A binder for this site must cover a surface crowded with arginines while also accommodating an aspartate, a few hydrophobic side chains and exposed backbone. The target is an excisionase family DNA binding protein from Actinomycetes, and the binder is an antibody Fv. All structures and outcomes here are computed predictions, untested by experiment.

Target: MTRSPAPTAPKRRLTDIATGASALGVDPRTIRRWIADGRLPGYRVGGKLLRVDMADIDALVTPVTSTKVAS

Starting design: VH: QVQLQQSGPRLVRPSQTLSLTCAISGDSINDELSVLSWIRQSPSRGLEWLGRTFPFDPGDNDYAVSVKSRITVNPDTSRNQFTLQLNSVTPEDTALYYCARNGDIGGRPTYALLYWGQGTLVTVSS VL: QSALTQPASVSGSPGQSITISCTGTSSLIENDYRLSWYQQHPDKAPKVLLYEASKRPSGVSSRFSGSKSGNTASLTISGLQAEDQADYHCSSTTSNGQRVFGGGTKLTVL

Structure prediction before any mutation:
Amino acid sequence: MTRSPAPTAPKRRLTDIATGASALGVDPRTIRRWIADGRLPGYRVGGKLLRVDMADIDALVTPVTSTKVAS
Amino acid sequence: QVQLQQSGPRLVRPSQTLSLTCAISGDSINDELSVLSWIRQSPSRGLEWLGRTFPFDPGDNDYAVSVKSRITVNPDTSRNQFTLQLNSVTPEDTALYYCARNGDIGGRPTYALLYWGQGTLVTVSS
Amino acid sequence: QSALTQPASVSGSPGQSITISCTGTSSLIENDYRLSWYQQHPDKAPKVLLYEASKRPSGVSSRFSGSKSGNTASLTISGLQAEDQADYHCSSTTSNGQRVFGGGTKLTVL
């Protein structure tokens, strides 16, 4: 029985728009539109750089069998 | 301090084109998340979103279904402004027209329309 | 597309609390990031009051609060003041980029 890694304090996994887009197989323009539409939160770093949180990117991915596992 | 200043004619004849300009001061519209919108307001329809443009992604506009065949919104980053053109107007296009822009609140981009122009009452009448 | 339904009018006396509802489809209401509230005084442009369902911009009184239950978003104004007499609009955006405003609610402070 292997133990999962110990829980750590939550922290944001911020990435640039291009990386977030690549993770979903979409154009960066689509990420910007999703931020504008309230589908995806955006973040500023240093007051200018636009970032997304990979946890939010992951939450956009729904498996084809997309009910809770026990269903 | 970001300000939106509207200009354009206040009386337009039926079948003509309504044209309005919104000039922005205090910040550049040339930003990855800049979204520039036109909204109109009338007693019968309340606030009605007409469309938006993304200056960073030109040509990728969204328009309300009700006006999609007649509307064009164009950014002009060199003048830090954007325009509304609404073709073939009728008296039902009489309304108070607003330009609006999103912005950052608490250091994050928002979907809220943070900045609004002063409004332009446009009357479409013979 | 979907609509947002608000009561046409509400009223209250100074010092009371009132709530303005905004009901729509689950797609319009469930995502906080799409929801905003605007206050509009006569002859003025709307001004953002709440964003992301319940967050206040700097300069907005803590008397204004937002909440959600089911497919209804709510704006609550506590400690009503005469200056709160205005029109109030909720707004959301569909997943395909159509912004929607509620029909608006006229608040009268008696």

H: and L: mark the binder's heavy and light chains, and residues without a prefix belong to the target. Numbering is sequential along each chain rather than by an antibody scheme. Each round alters the incumbent, the best design so far, and is compared with it.

## Round 1: H:D104Y

Problem: What happens when H:D104Y replaces an aspartate in CDR-H3 with tyrosine?

Solution: The modelled interface deteriorates, and the starting design stays. The aspartate both rests against R44 and forms a salt bridge with it, whereas tyrosine keeps only the packing. H:P109 also loses contact with Y43 and R44. New backbone hydrogen bonds elsewhere apparently cannot repay these losses.

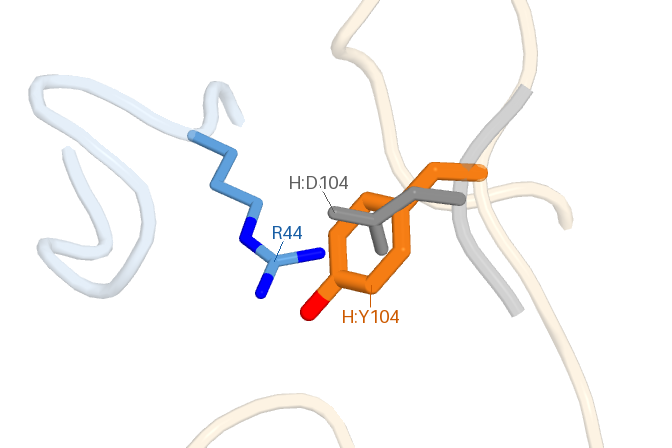
H:D104Y beside R44, with the old side chain in gray, the new one in orange and the target in blue. In every panel, a dashed line is a polar contact in that particular model; the text goes by what most predictions agree on, which may be fewer bonds.

## Round 2: H:D57Y

Problem: How does the same substitution fare in CDR-H2, as H:D57Y?

Solution: The modelled interaction gets weaker, so the change is dropped. H:D57 lies against R29 and pairs with the charge of R32. Losing that pairing is a plausible cause, but the variant's placement is too uncertain to say what tyrosine does.

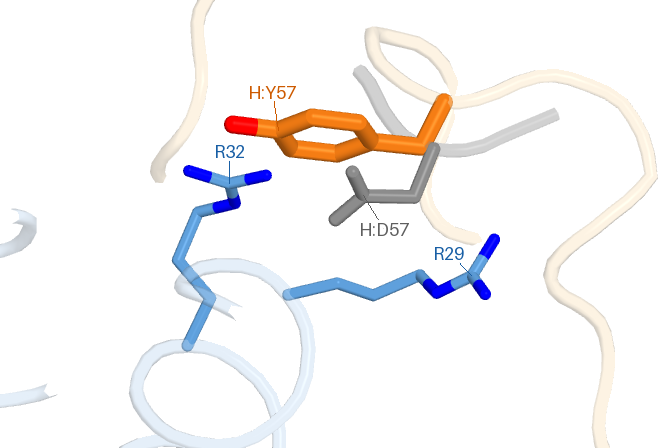
H:D57Y near R29 and R32, with the variant laid onto the earlier design's pose.

## Round 3: H:N102Q

Problem: What does lengthening a CDR-H3 amide by one carbon, H:N102Q, do?

Solution: It improves the modelled interface, and this variant becomes the incumbent. Asparagine has no consistent target contact, while glutamine just reaches A36. Elsewhere, H:L33 gains a backbone hydrogen bond to R44, and H:E32 loses its packing against R32. With so light a direct contact, the benefit may come from neighbours settling differently.

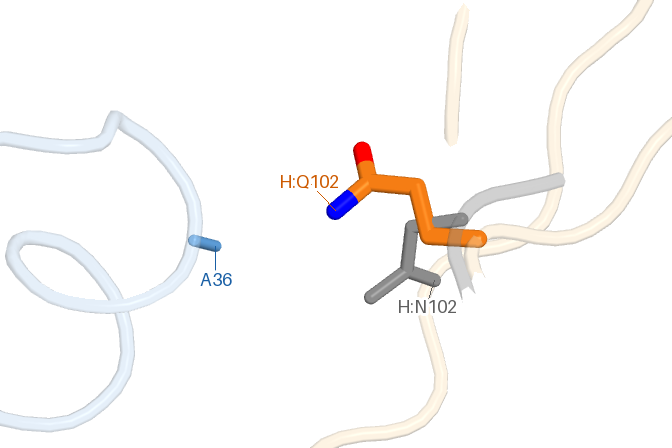
H:N102Q beside A36.

## Round 4: H:R108K

Problem: Does it matter which positive side chain CDR-H3 carries, as H:R108K asks?

Solution: The modelled interface is about as good as before, and the incumbent stays. Lysine lies against Y43 as arginine does, suggesting that the guanidinium group is dispensable. H:E32 regains its packing against R32 without evident benefit.

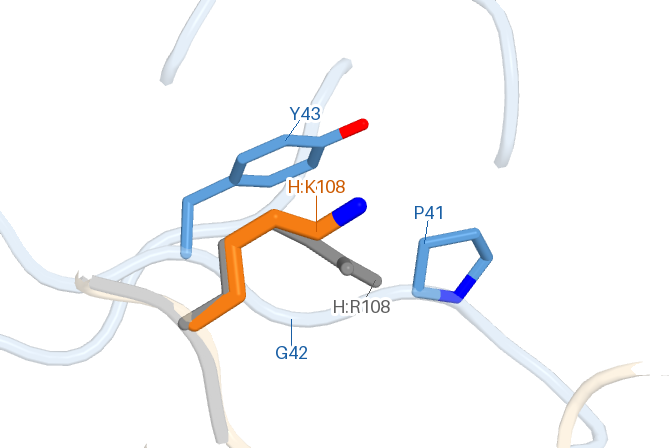
H:R108K with P41, G42 and Y43.

## Round 5: H:R108I

Problem: What if H:R108I removes that charge altogether?

Solution: The modelled interaction holds steady, and arginine is retained. Isoleucine also meets Y43. All three side chains offer hydrocarbon to this tyrosine, which is probably what the contact needs.

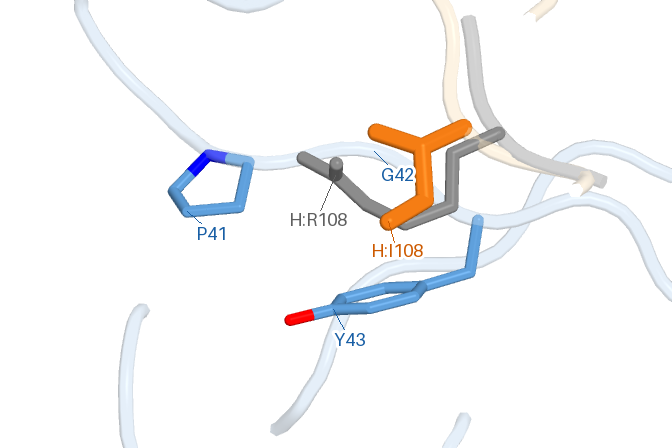
H:R108I with P41, G42 and Y43.

## Round 6: H:Y111F

Problem: What follows when H:Y111F takes the hydroxyl off a CDR-H3 tyrosine?

Solution: The modelled interaction gets stronger, and the change is carried forward. In the incumbent, tyrosine sits against A36 and D37 without hydrogen bonding to the target. Phenylalanine keeps both contacts and adds G38, while H:R52 gains a hydrogen bond to the A36 backbone. Burying an unpaired hydroxyl is costly, which may explain why its removal helps.

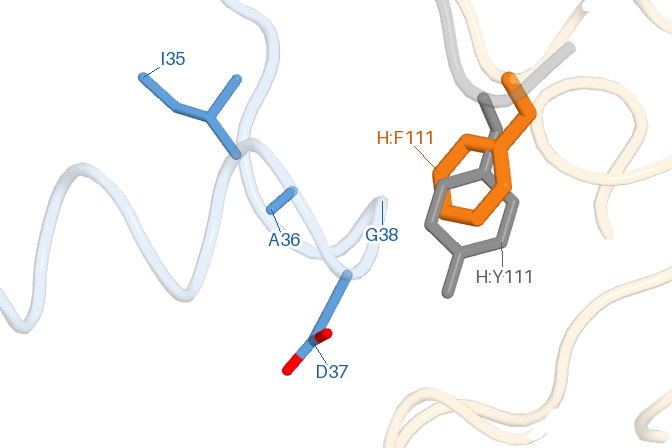
H:Y111F with I35, A36, D37 and G38.

## Round 7: H:D31L and H:F56Y

Problem: How do H:D31L in CDR-H1 and H:F56Y in CDR-H2 fare together?

Solution: They leave the modelled interface about level, and neither is kept. Leucine trades the aspartate's salt bridge with R44 for packing against R44 and K48. Either ring at H:56 rests on R32, and a backbone hydrogen bond to R44 passes from H:L33 to H:E32. Gains may offset losses, but the two changes cannot be judged separately.

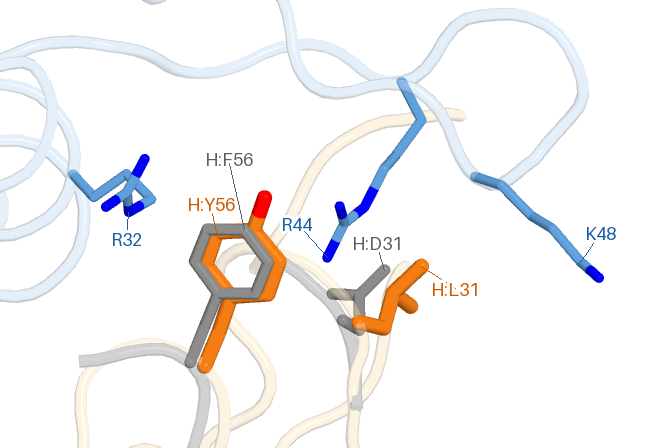
H:D31L and H:F56Y with R32, R44 and K48.

## Round 8: H:R108Q and H:P109S

Problem: What comes of two adjacent CDR-H3 changes, H:R108Q and H:P109S?

Solution: The modelled interface deteriorates sharply, and both are discarded. Glutamine preserves the Y43 contact. Serine hydrogen bonds to the G42 backbone but gives up proline's packing across G42, Y43 and R44. H:L33 loses I35 and A36, and its hydrogen bond to R44 gives way to packing. Since H:108 tolerates other residues, losing proline's rigid ring is the likelier cause, though no variant isolates it.

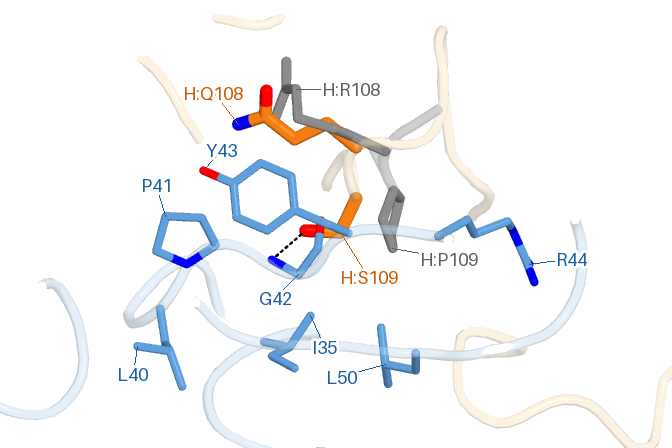
H:R108Q and H:P109S with target residues including G42, Y43 and R44.

## Round 9: H:E32R

Problem: What is the effect of reversing a CDR-H1 charge with H:E32R?

Solution: The modelled interaction weakens, and glutamate stays. H:E32 forms a salt bridge with the target's R32 and leans on L50, while the new arginine only grazes them. Exchanging attraction for repulsion probably outweighs the contacts H:P109 gains with I35 and L50.

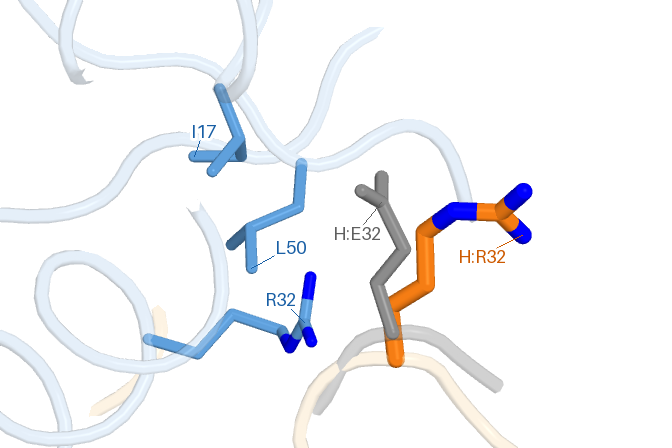
H:E32R with the target's I17, R32 and L50.

## Round 10: H:E32D

Problem: And if H:E32D keeps the charge but shortens the side chain?

Solution: Here too the modelled interface deteriorates, leaving the incumbent in place. Aspartate still touches L50 but pairs with R44 instead of R32, and H:F111 loses G38. Glutamate's reach to R32 seems to matter as well as its charge.

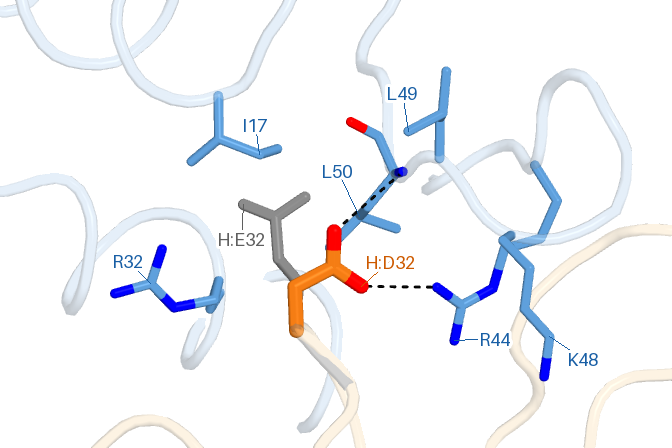
H:E32D with target residues including R32, R44 and L50.

## Round 11: H:D57G

Problem: How does the design respond when H:D57G removes a CDR-H2 side chain?

Solution: The modelled interaction gets much weaker, and the change is rejected. Glycine makes no lasting target contact, so the R29 packing and R32 salt bridge vanish. Nearby contacts with R33 rearrange, and two with A36 are lost. Both replacements at H:57 fare worse, which points to the aspartate itself, and glycine's flexibility may add to the cost.

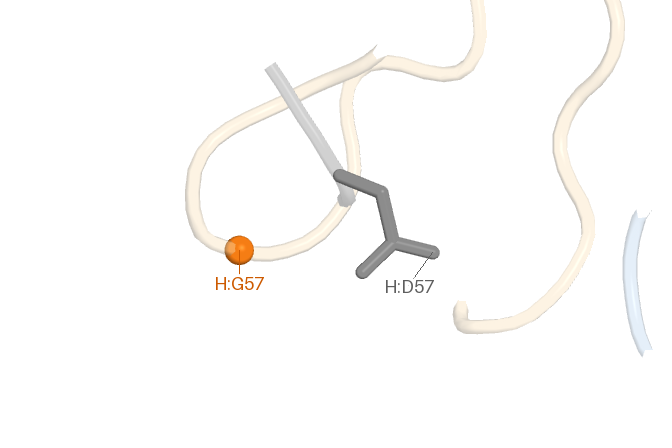
H:D57G, with the old binder laid onto the new pose and no target residue close enough to draw.

## Round 12: H:F111T and L:Y33A

Problem: What happens when two aromatic residues shrink, through H:F111T in CDR-H3 and L:Y33A in CDR-L1?

Solution: The modelled interface improves, and both changes enter the incumbent. Threonine keeps only D37 of phenylalanine's three partners, while alanine touches G38 as tyrosine does. Elsewhere, H:L33 gains R32, H:F54 meets R33, and H:D60 forms a salt bridge with R33. Two further A36 contacts and the H:D27 salt bridge with K48 disappear. Less bulk may let the binder settle differently against the helix, but neither change can be credited alone.

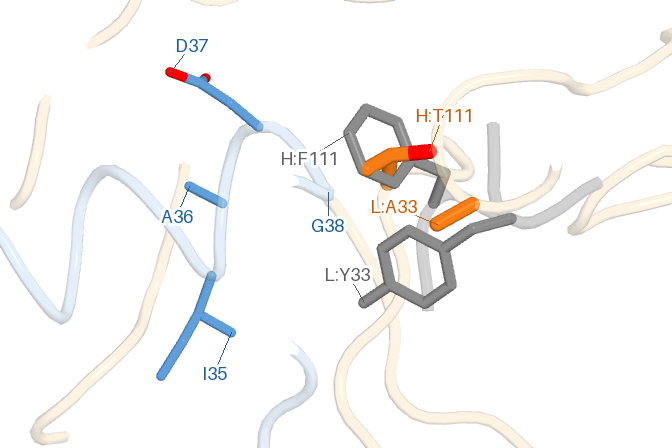
H:F111T and L:Y33A with I35, A36, D37 and G38.

## Round 13: L:A33T

Problem: What does a small polar side chain do at that CDR-L1 position, as L:A33T?

Solution: The modelled interaction is essentially unchanged, so alanine remains. Threonine keeps the G38 packing and hydrogen bonds to its backbone, but L:N31 loses its own bond there. L:S95 gains contacts with R39, while L:R34 approaches that like charge and L:T93 loses packing on D37. These exchanges appear to cancel.

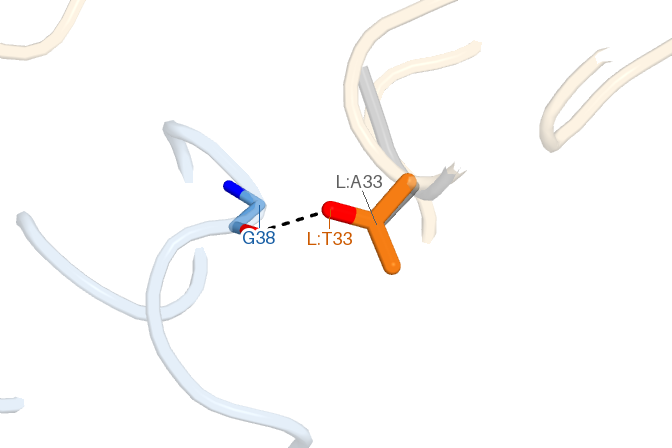
L:A33T beside G38.

## Round 14: H:D60Y and H:D104Y

Problem: How do tyrosines fare in CDR-H2 and CDR-H3 at once, with H:D60Y and H:D104Y?

Solution: A large deterioration of the modelled interface follows, and the incumbent stands. H:Y60 lies against R29 instead of pairing with R33, and H:Y104 touches R44 without a salt bridge. H:L33, H:F56 and H:P109 each lose a contact too. H:D104Y is unfavorable alone in round 1, and removing a second acid probably compounds the loss.

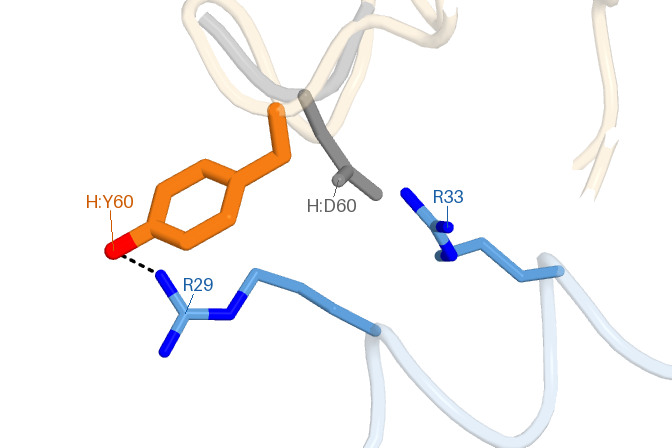
H:D60Y with R29 and R33.

## Round 15: L:R34Q and L:G97S

Problem: What results from combining L:R34Q in CDR-L1 with L:G97S in CDR-L3?

Solution: The modelled interface is no better or worse overall, and neither change is adopted. Glutamine preserves arginine's hydrogen bond to the D37 backbone. Serine hydrogen bonds to D37, where glycine only brushes R33 and D37. L:T94 gains a bond to R39, but L:T93 loses its D37 contacts, so the pair seems mainly to redistribute interactions.

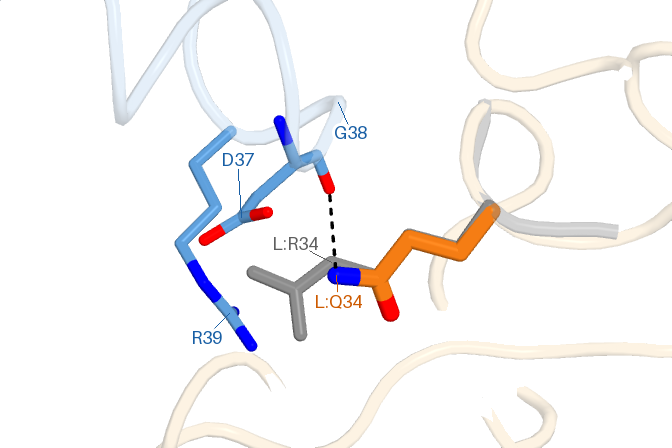
L:R34Q with D37, G38 and R39.

## What this target wants

The best design is the incumbent from round 12. It differs from the start by H:N102Q, H:Y111T and L:Y33A, and its modelled interaction is far stronger.

Final design: VH: QVQLQQSGPRLVRPSQTLSLTCAISGDSINDELSVLSWIRQSPSRGLEWLGRTFPFDPGDNDYAVSVKSRITVNPDTSRNQFTLQLNSVTPEDTALYYCARQGDIGGRPTTALLYWGQGTLVTVSS VL: QSALTQPASVSGSPGQSITISCTGTSSLIENDARLSWYQQHPDKAPKVLLYEASKRPSGVSSRFSGSKSGNTASLTISGLQAEDQADYHCSSTTSNGQRVFGGGTKLTVL

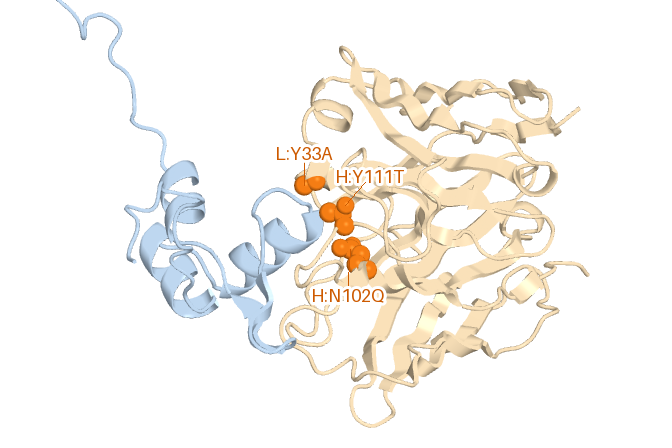
The final complex, with the target in pale blue, the binder in pale orange and side chains that differ from the start as orange spheres.

The predictions favor acids placed to meet particular arginines: H:E32 and H:D57 for R32, H:D104 for R44 and, with less direct support, H:D60 for R33. Alongside them, H:L33, H:F54, H:F56 and H:P109 supply nonpolar packing. Around A36 to G38, the predictions prefer glutamine at H:102 and small residues at H:111 and L:33 taken together. H:108 accepts arginine, lysine or isoleucine against Y43.

The changes to avoid, by these predictions, are removing the acids at H:57 or H:104, shortening or reversing H:E32, and probably replacing H:P109. New light-chain hydrogen bonds bring no predicted gain where existing contacts are lost in exchange.